# Designing a Minibinder Against a Trichococcus Phosphotransferase/Anion Transporter

Our target was the phosphotransferase/anion transporter from Trichococcus, possibly a single domain of it: MGNKHIKIDLLELDEVHGKSELFDYVSGYLLKAGKIDSAEVLQEELRWRESMGNTLIEEDFAVPHIESSNVNETSMILTRLKYPVLNWKDDYSANTILFMLIKKEEEPEILQDVKRIIKSLAYEETIELLKQAEKRKIDIVLESL

The starting design, and so our first current lead, was this 90-residue minibinder: SAKAQIRALRVAGVVGSLKGIGGALEAYEEISKAIPPENEEYFQKIEDLYKEADEELAKAKTQEERDAVIRKYNEKKDKILEEYKKELEQ

In silico complex, binder last:
């Protein structure tokens, strides 16, 4: 069946400069939405995740991901940046970032939908969709996964 | 293409990094049916690396030890993938 549980929030950001400011913005967004308990903890977890290994799946596309008790609702946040984050990893910059925040002990059906979306990132069509398409088209395509 | 090959391996790694979702090798095998590896040597290097990491993780007794193993093997994987990318782009 298709993805029934995960919708991607799309944020087109034109005033964010750098990784720290991006993490601050996304953490504040999620706190306001009630999806996390602490913005500060999320920022620490994201920095920790970046320290554990490369999150780029393509030259300009990063997928920071964590599983945490700080997360109340499994969430995917797609950010498109006017100003690329330089040196996201080594010499690579990032201007498209898909945050994947997973609730601890999440329901298997929801984890299946997360897996379907992650595996779809292997395909060029999905990368192009997430970089450029309108939210409505993203929702339609992801529901068919 | 070089991008598709590298992306497939990196996506498989993302699947393997999330508990309860599935293993990186299982994910790569599923993806490789649509995006077959152009060089089995690099696939074998990644498979061997995952097996070595699993063996070291089994011996780790603290979170700090597990984190160190994960960092070590993620760094090795990234170097293998960069080398593969350079080869495909020749």
């Amino acid at each position: 069946m298709g993805n029934k549980h995960i919708k991607i929030d799309l944020l087109e950001l034109d005033e964010v400069h750098g990784k720290s400011e991006l993490f601050d913005y996304v953490s504040g967004y999620l706190l306001k939405a009630g999806k996390i308990d602490s913005a500060e903890v999320l920022q620490e977890e994201l920095r920790w995740r970046e320290s554990m290994g490369n999150t780029l799946i393509e030259e300009d596309f990063a997928v920071p991901h964590i599983e945490s008790s700080n997360v109340n609702e499994t969430s995917m946040i797609l950010t498109r940046l006017k100003y690329p984050v330089l040196n996201w990893k080594d010499d690579y910059s990032a201007n498209t970032i898909l945050f994947m925040l997973i609730k601890k002990e999440e329901e298997p059906e929801i984890l299946q939908d997360v897996k379907r979306i992650i595996k779809s990132l292997a395909y060029e069509e999905t990368i192009e969709l997430l970089k450029q398409a309108e939210k409505r088209k993203i929702d339609i395509v992801l529901e068919s996964l | 293409s070089a991008k598709a090959q590298i992306r497939a391996l990196r996506v498989a790694g993302v699947v393997g990094s999330l508990k309860g979702i599935g293993g990186a090798l299982e994910a790569y095998e599923e993806i490789s049916k649509a995006i077959p590896p152009e060089n089995e040597e690099y696939f074998q290097k990644i498979e061997d690396l995952y097996k070595e990491a699993d063996e070291e993780l089994a011996k780790a007794k603290t979170q700090e030890e597990r984190d160190a193993v994960i960092r070590k093997y993620n760094e090795k994987k990234d170097k293998i993938l960069e080398e593969y990318k350079k080869e495909l782009e020749q």

Every structure and binding effect I describe was computed, not measured; plausible as they may be, treat them as predictions.

## 1. Y42R

We begin on helix 3 of the binder, where Tyr42 had no steady contact with the target. The mutation swapped an aromatic side chain for a charged one.

This mutant underperformed the current lead in silico, so the lead stayed as it was. Arg42 did not reach the target either. Contacts were lost elsewhere, among them binder Val11 with target Lys119 and binder Ala34 with target Tyr123, but nothing at position 42 itself explains the result.

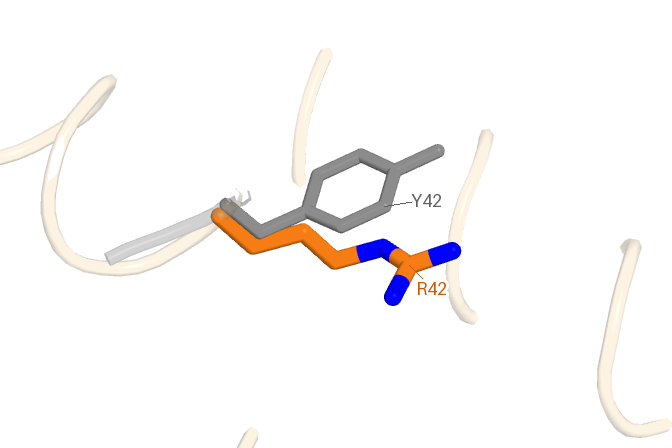
Close-up of Y42R, old side chain in gray and new one in orange, with no target residue (blue in these views) close enough to be drawn. These views use one predicted model apiece and draw its polar contacts as dashes; the text counts only contacts that most of the models share.

## 2. I21S and D78E

Binder Ile21, in a loop, lay against target Leu111, Val114 and Lys115, and its backbone hydrogen-bonded to Lys115. Binder Asp78, on helix 4, hydrogen-bonded to target Asn54.

The double mutant was predicted to be tolerated, level with the current lead, which we kept. Ser21 retained only a slight contact with Lys115, while Glu78 still hydrogen-bonded to Asn54. New contacts from binder Val15 to Lys119 and Leu18 to Ile118 may have offset the smaller side chain at 21, though the pair can't be separated.

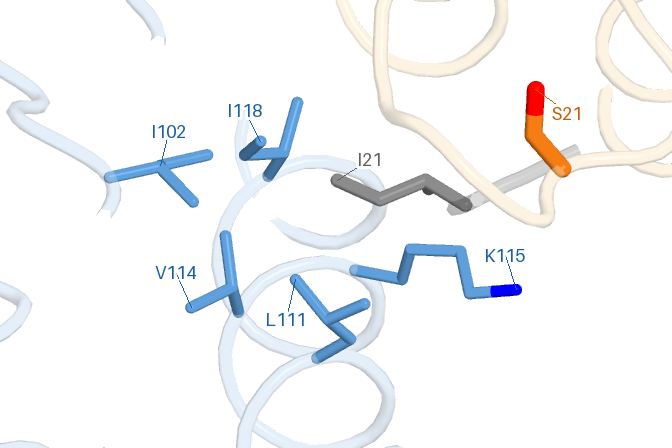
Close-up of I21S, with target Ile102, Leu111, Val114, Lys115 and Ile118.

## 3. R10N and V11I

Now to helix 1. Binder Arg10 hydrogen-bonded to the backbone of target Leu56 and lay against Ile57. Its neighbor Val11 nestled among target Ile57, Ile118, Lys119, Leu121 and Ala122.

Together these mutations gave a predicted loss, and the current lead held. Asn10 still met Ile57 but no longer bonded to Leu56; Ile11 kept Ile57, Ile118 and Leu121 only. A likely contributor is the lost positive charge at 10, but the larger side chain at 11 could also matter.

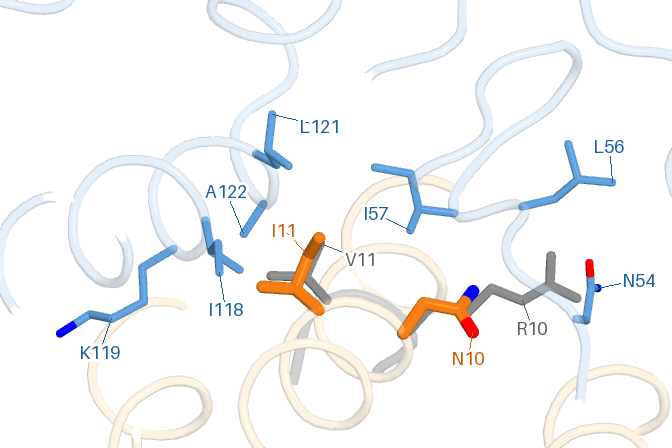
Close-up of V11I and R10N, with target Asn54, Leu56, Ile57, Ile118, Lys119, Leu121 and Ala122.

## 4. R10W

Position 10 again, this time alone. The same Arg10, with its bond to Leu56 and its contact with Ile57, gave way to a large aromatic ring.

R10W was predicted to be strongly damaging, and the current lead did not change. Trp10 touched target Asn54 and Ile57, so contact was not what it lacked. The likelier problem is that it is bulky and carries no positive charge.

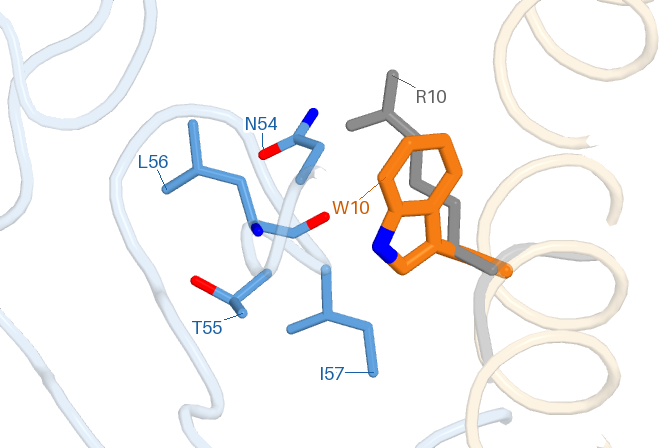
Close-up of R10W, with target Asn54, Thr55, Leu56 and Ile57.

## 5. R10M and L18V

What if the replacement at 10 were slimmer and flexible? Met took Arg10's place, while in a nearby loop Val replaced binder Leu18, which had sat against target His65 and Ile102.

In silico, this mutant fell far below the current lead, so neither mutation was carried forward. Met10 still met Ile57, but Val18 made only faint contacts with Ile102, Val114 and Ile118. The missing charge at 10 and the shorter side chain at 18 are both plausible causes, and this test can't divide the blame.

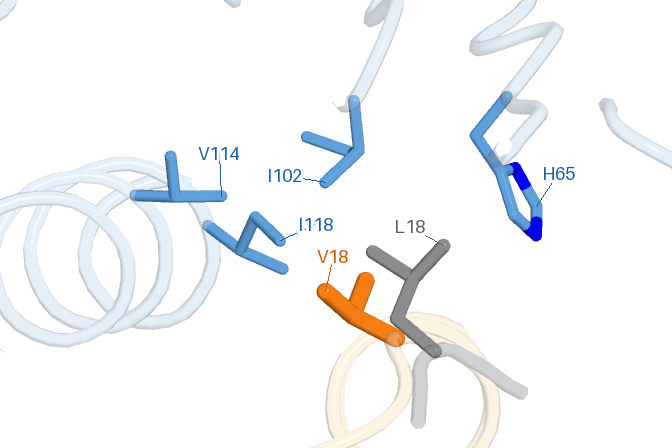
Close-up of L18V, with target His65, Ile102, Val114 and Ile118.

## 6. V11N

Val11 had five target neighbors: Ile57, Ile118, Lys119, Leu121 and Ala122. Here Asn, similar in size but polar, replaced it.

The prediction was a large loss, and the current lead stood. The modelled complex was too uncertain for any contact of Asn11 to be trusted. Most of those neighbors are hydrophobic, so a polar side chain was probably a poor match.

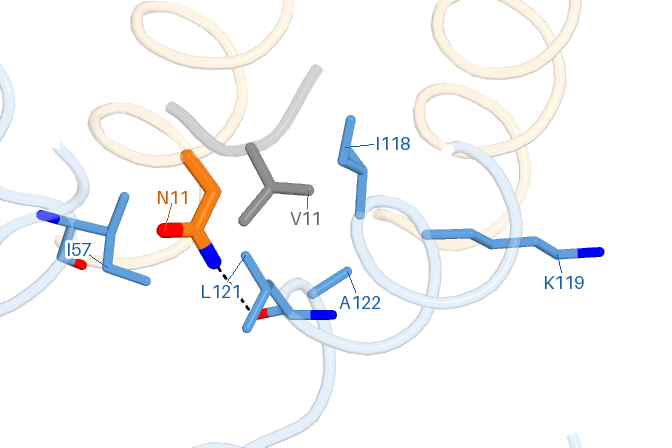
Close-up of V11N, with target Ile57, Ile118, Lys119, Leu121 and Ala122.

## 7. L25A

Binder Leu25, near the start of helix 2, had no steady contact with the target. The mutation trimmed it to Ala.

This mutant outperformed the current lead in silico and replaced it, so L25A was carried forward. Ala25 didn't touch the target either. Binder Leu18 and the backbone of Gly20 gained contacts with target Glu67, while Asp78 lost Asn54. Those mixed changes don't explain the predicted gain.

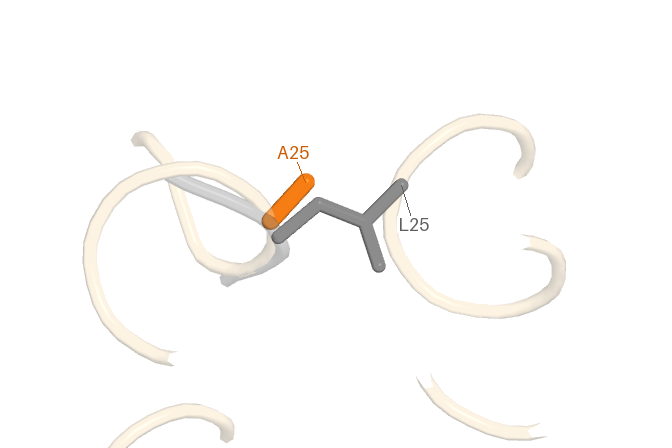
Close-up of L25A, with no target residue close enough to be drawn.

## 8. V15L and I35M

Both of these mutations enlarged or lengthened a hydrophobic side chain. Binder Val15, on helix 1, lay against target Ile118; binder Ile35, in a loop, met target Ala122 and Tyr123.

The pair underperformed the current lead, which remained in place. Yet Leu15 reached Lys115 and Lys119 as well as Ile118, and Met35 kept both its neighbors. More local contact did not bring a predicted gain; perhaps the added size disturbed the fit, since Val11 and Leu18 lost contacts.

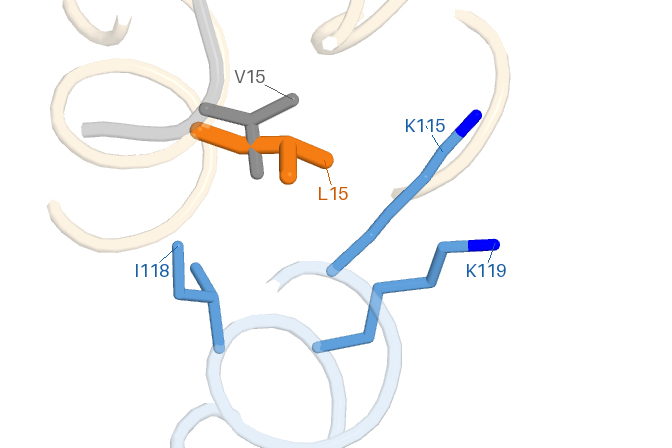
Close-up of V15L, with target Lys115, Ile118 and Lys119.

## 9. A24P and Y42R

Y42R returned, now on the L25A background and joined by a proline at position 24, early in helix 2. Neither Ala24 nor Tyr42 had steady target contact.

The mutant was predicted to be advantageous and became the current lead, with both mutations carried forward. Pro24 and Arg42 stayed clear of the target, but binder Glu30 added a salt bridge with Lys115, and Ile31 reached Lys119. Proline restricts the backbone, which may have helped, but the gain belongs to the pair: Y42R wasn't retested alone on this background.

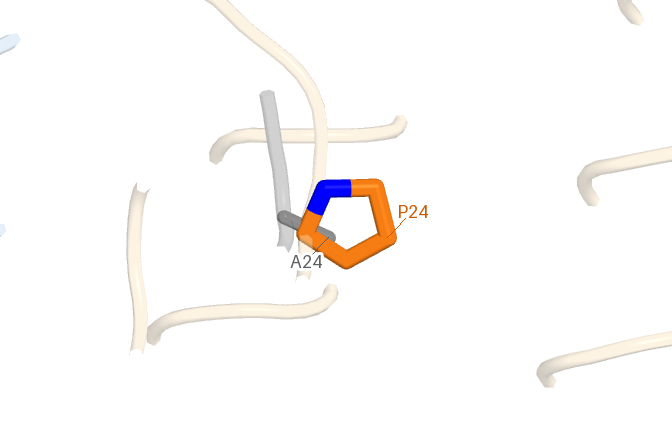
Close-up of A24P, with no target residue close enough to be drawn.

## 10. R7M and V15E

Binder Arg7 formed a salt bridge with target Glu58, hydrogen-bonded to the backbone of Ala122, and touched Ala122, Glu124 and Ile127. Val15 still faced Ile118. One mutation removed a charge; the other introduced one.

The result was a large predicted loss, leaving the current lead untouched. Neither new side chain could be placed reliably against the target. Met7 can't form Arg7's salt bridge, and Glu15 puts a charge where a hydrophobic residue had been; either could be responsible.

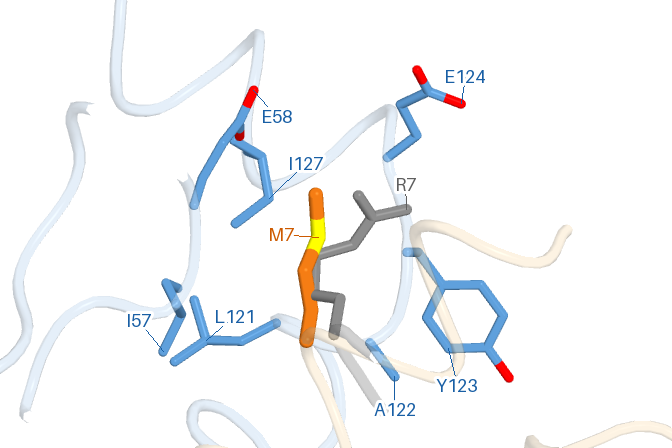
Close-up of R7M, with target Ile57, Glu58, Leu121, Ala122, Tyr123, Glu124 and Ile127.

## 11. E30Y and K77A

On helix 2, binder Glu30 bridged target Lys115 and Lys119. On helix 4, binder Lys77 made only marginal contact with target Asn54.

This double mutant underperformed in silico, and the current lead stayed. Tyr30 lay against both lysines and hydrogen-bonded to Gln112, while Ala77 lost the target altogether. Tyr can't replace Glu's negative charge beside two lysines, a likely part of the loss, though K77A came along with it.

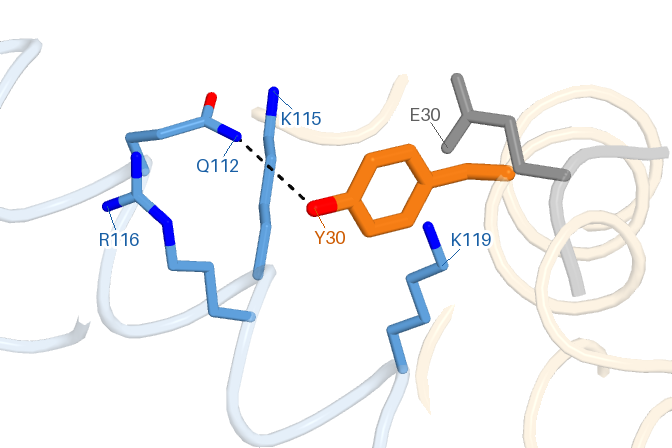
Close-up of E30Y, with target Gln112, Lys115, Arg116 and Lys119.

## 12. D67E

Binder Asp67, on helix 4, lay against target Trp48 and Met52. Glu keeps the charge and adds length.

The mutation was predicted to be neutral, and the current lead was retained. Glu67 had no steady contact with the target, which suggests that Asp67's contacts contributed little.

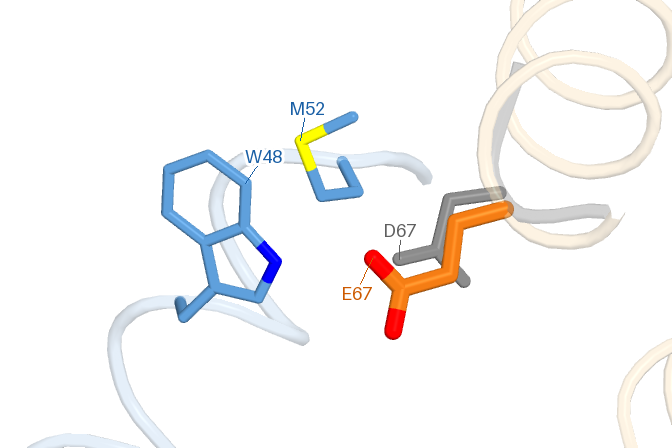
Close-up of D67E, with target Trp48 and Met52.

## 13. I31Y

Binder Ile31, on helix 2, touched target Lys119 and Ala122, and its backbone hydrogen-bonded to Tyr123. Could an aromatic ring do the same job?

I31Y was predicted to be severely damaging, so the current lead kept its Ile. Tyr31 lost all steady contact with the target, and Val11 lost Lys119 and Ala122. Tyr is larger and more polar, and probably did not fit where Ile had.

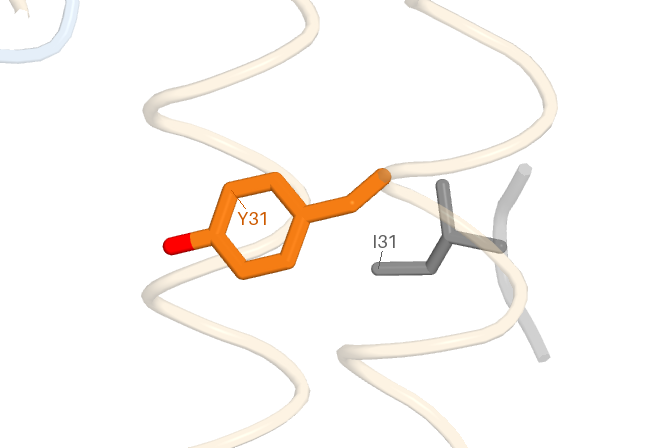
Close-up of I31Y, with the old binder laid onto the new pose and no target residue close enough to be drawn.

## 14. R10K

Back to position 10, where Arg10 in this lead lay against Ile57 without its earlier bond to Leu56. Lys preserves the positive charge.

In silico, the mutant matched the current lead, which we kept. Lys10 stayed against Ile57 and hydrogen-bonded to the backbone of Leu56. Retained charge is the likely reason it was tolerated.

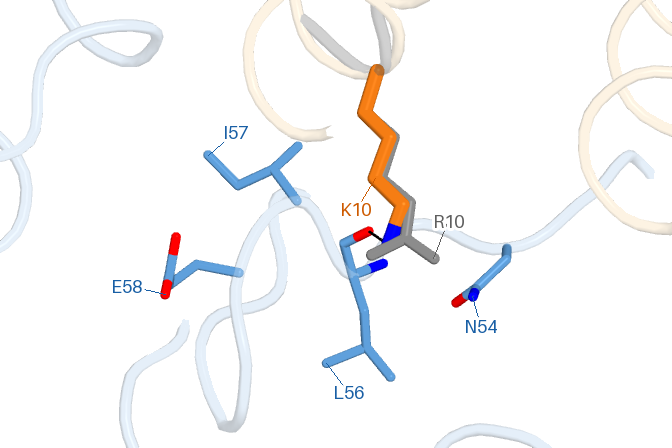
Close-up of R10K, with target Asn54, Leu56, Ile57 and Glu58.

## 15. D78Y

Binder Asp78 hydrogen-bonded to the backbone of target Asn54. This mutation gave up its charge for an aromatic ring.

No real change was predicted, and the current lead remained. Tyr78 kept touching Asn54, added target Lys89, and hydrogen-bonded to target Asp90. These new contacts may have compensated for the lost charge.

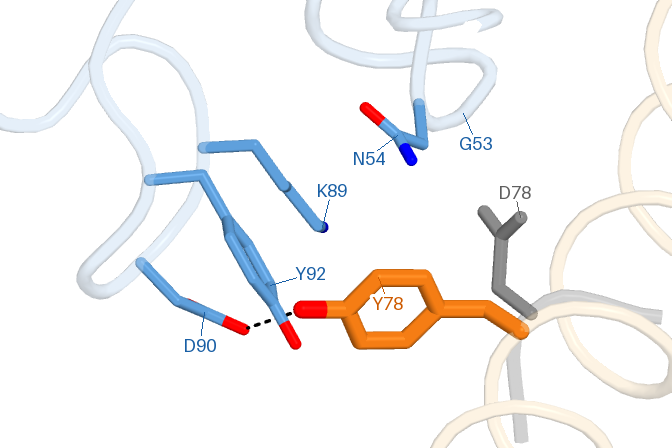
Close-up of D78Y, with target Gly53, Asn54, Lys89, Asp90 and Tyr92.

## 16. L18I

Finally, binder Leu18, still against target His65 and Ile102, was exchanged for Ile, equal in size but different in shape.

The mutant was predicted to be tolerated, performing on a par with the current lead, so Leu18 stayed. Ile18 touched Glu67 instead. Similar size and hydrophobicity probably made the exchange harmless.

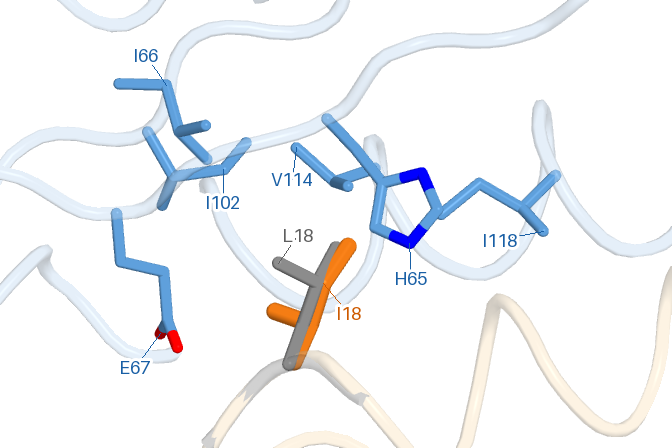
Close-up of L18I, with target His65, Ile66, Glu67, Ile102, Val114 and Ile118.

## The final design

The best design overall was therefore the mutant from trial 9, carrying L25A, A24P and Y42R, with a large predicted gain over the starting design: SAKAQIRALRVAGVVGSLKGIGGPAEAYEEISKAIPPENEERFQKIEDLYKEADEELAKAKTQEERDAVIRKYNEKKDKILEEYKKELEQ

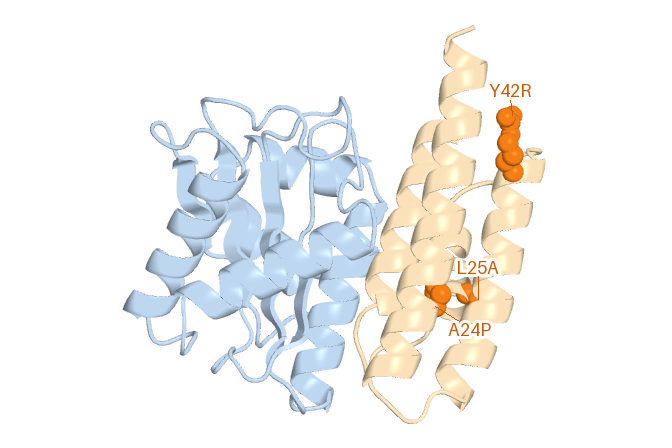
The whole final complex, with the target in pale blue, the binder in pale orange, and the side chains that differ from the start as orange spheres.

## What this target wants from a binder

The predictions favor a helix 1 that combines positive charge with compact hydrophobic residues. At position 10, Lys matched Arg, while Trp alone, and Asn or Met in pairs, accompanied losses. Position 11 favors Val beside Ile57, Ile118 and Leu121; polar Asn was the clearest thing to avoid, and Ile remains unresolved. Arg7 suits target Glu58, and Val15 suits Ile118, though their replacements were tested only in pairs.

On helix 2, the predictions favor Ile at 31 and disfavor Tyr. They also suggest an acidic residue at 30, facing Lys115 and Lys119, with the doubt that E30Y came with K77A.

Positions 18, 67 and 78 looked more forgiving: Ile, Glu and Tyr, respectively, were tolerated there. Ser21 was also tolerated, but only alongside D78E.

The predicted gains came from residues that don't touch the target: Ala25, then Pro24 with Arg42. Y42R alone was unfavorable in the starting design, so its value may depend on its background. The predictions favor testing such supporting positions as well as the interface, and not assuming that more contacts mean a better binder.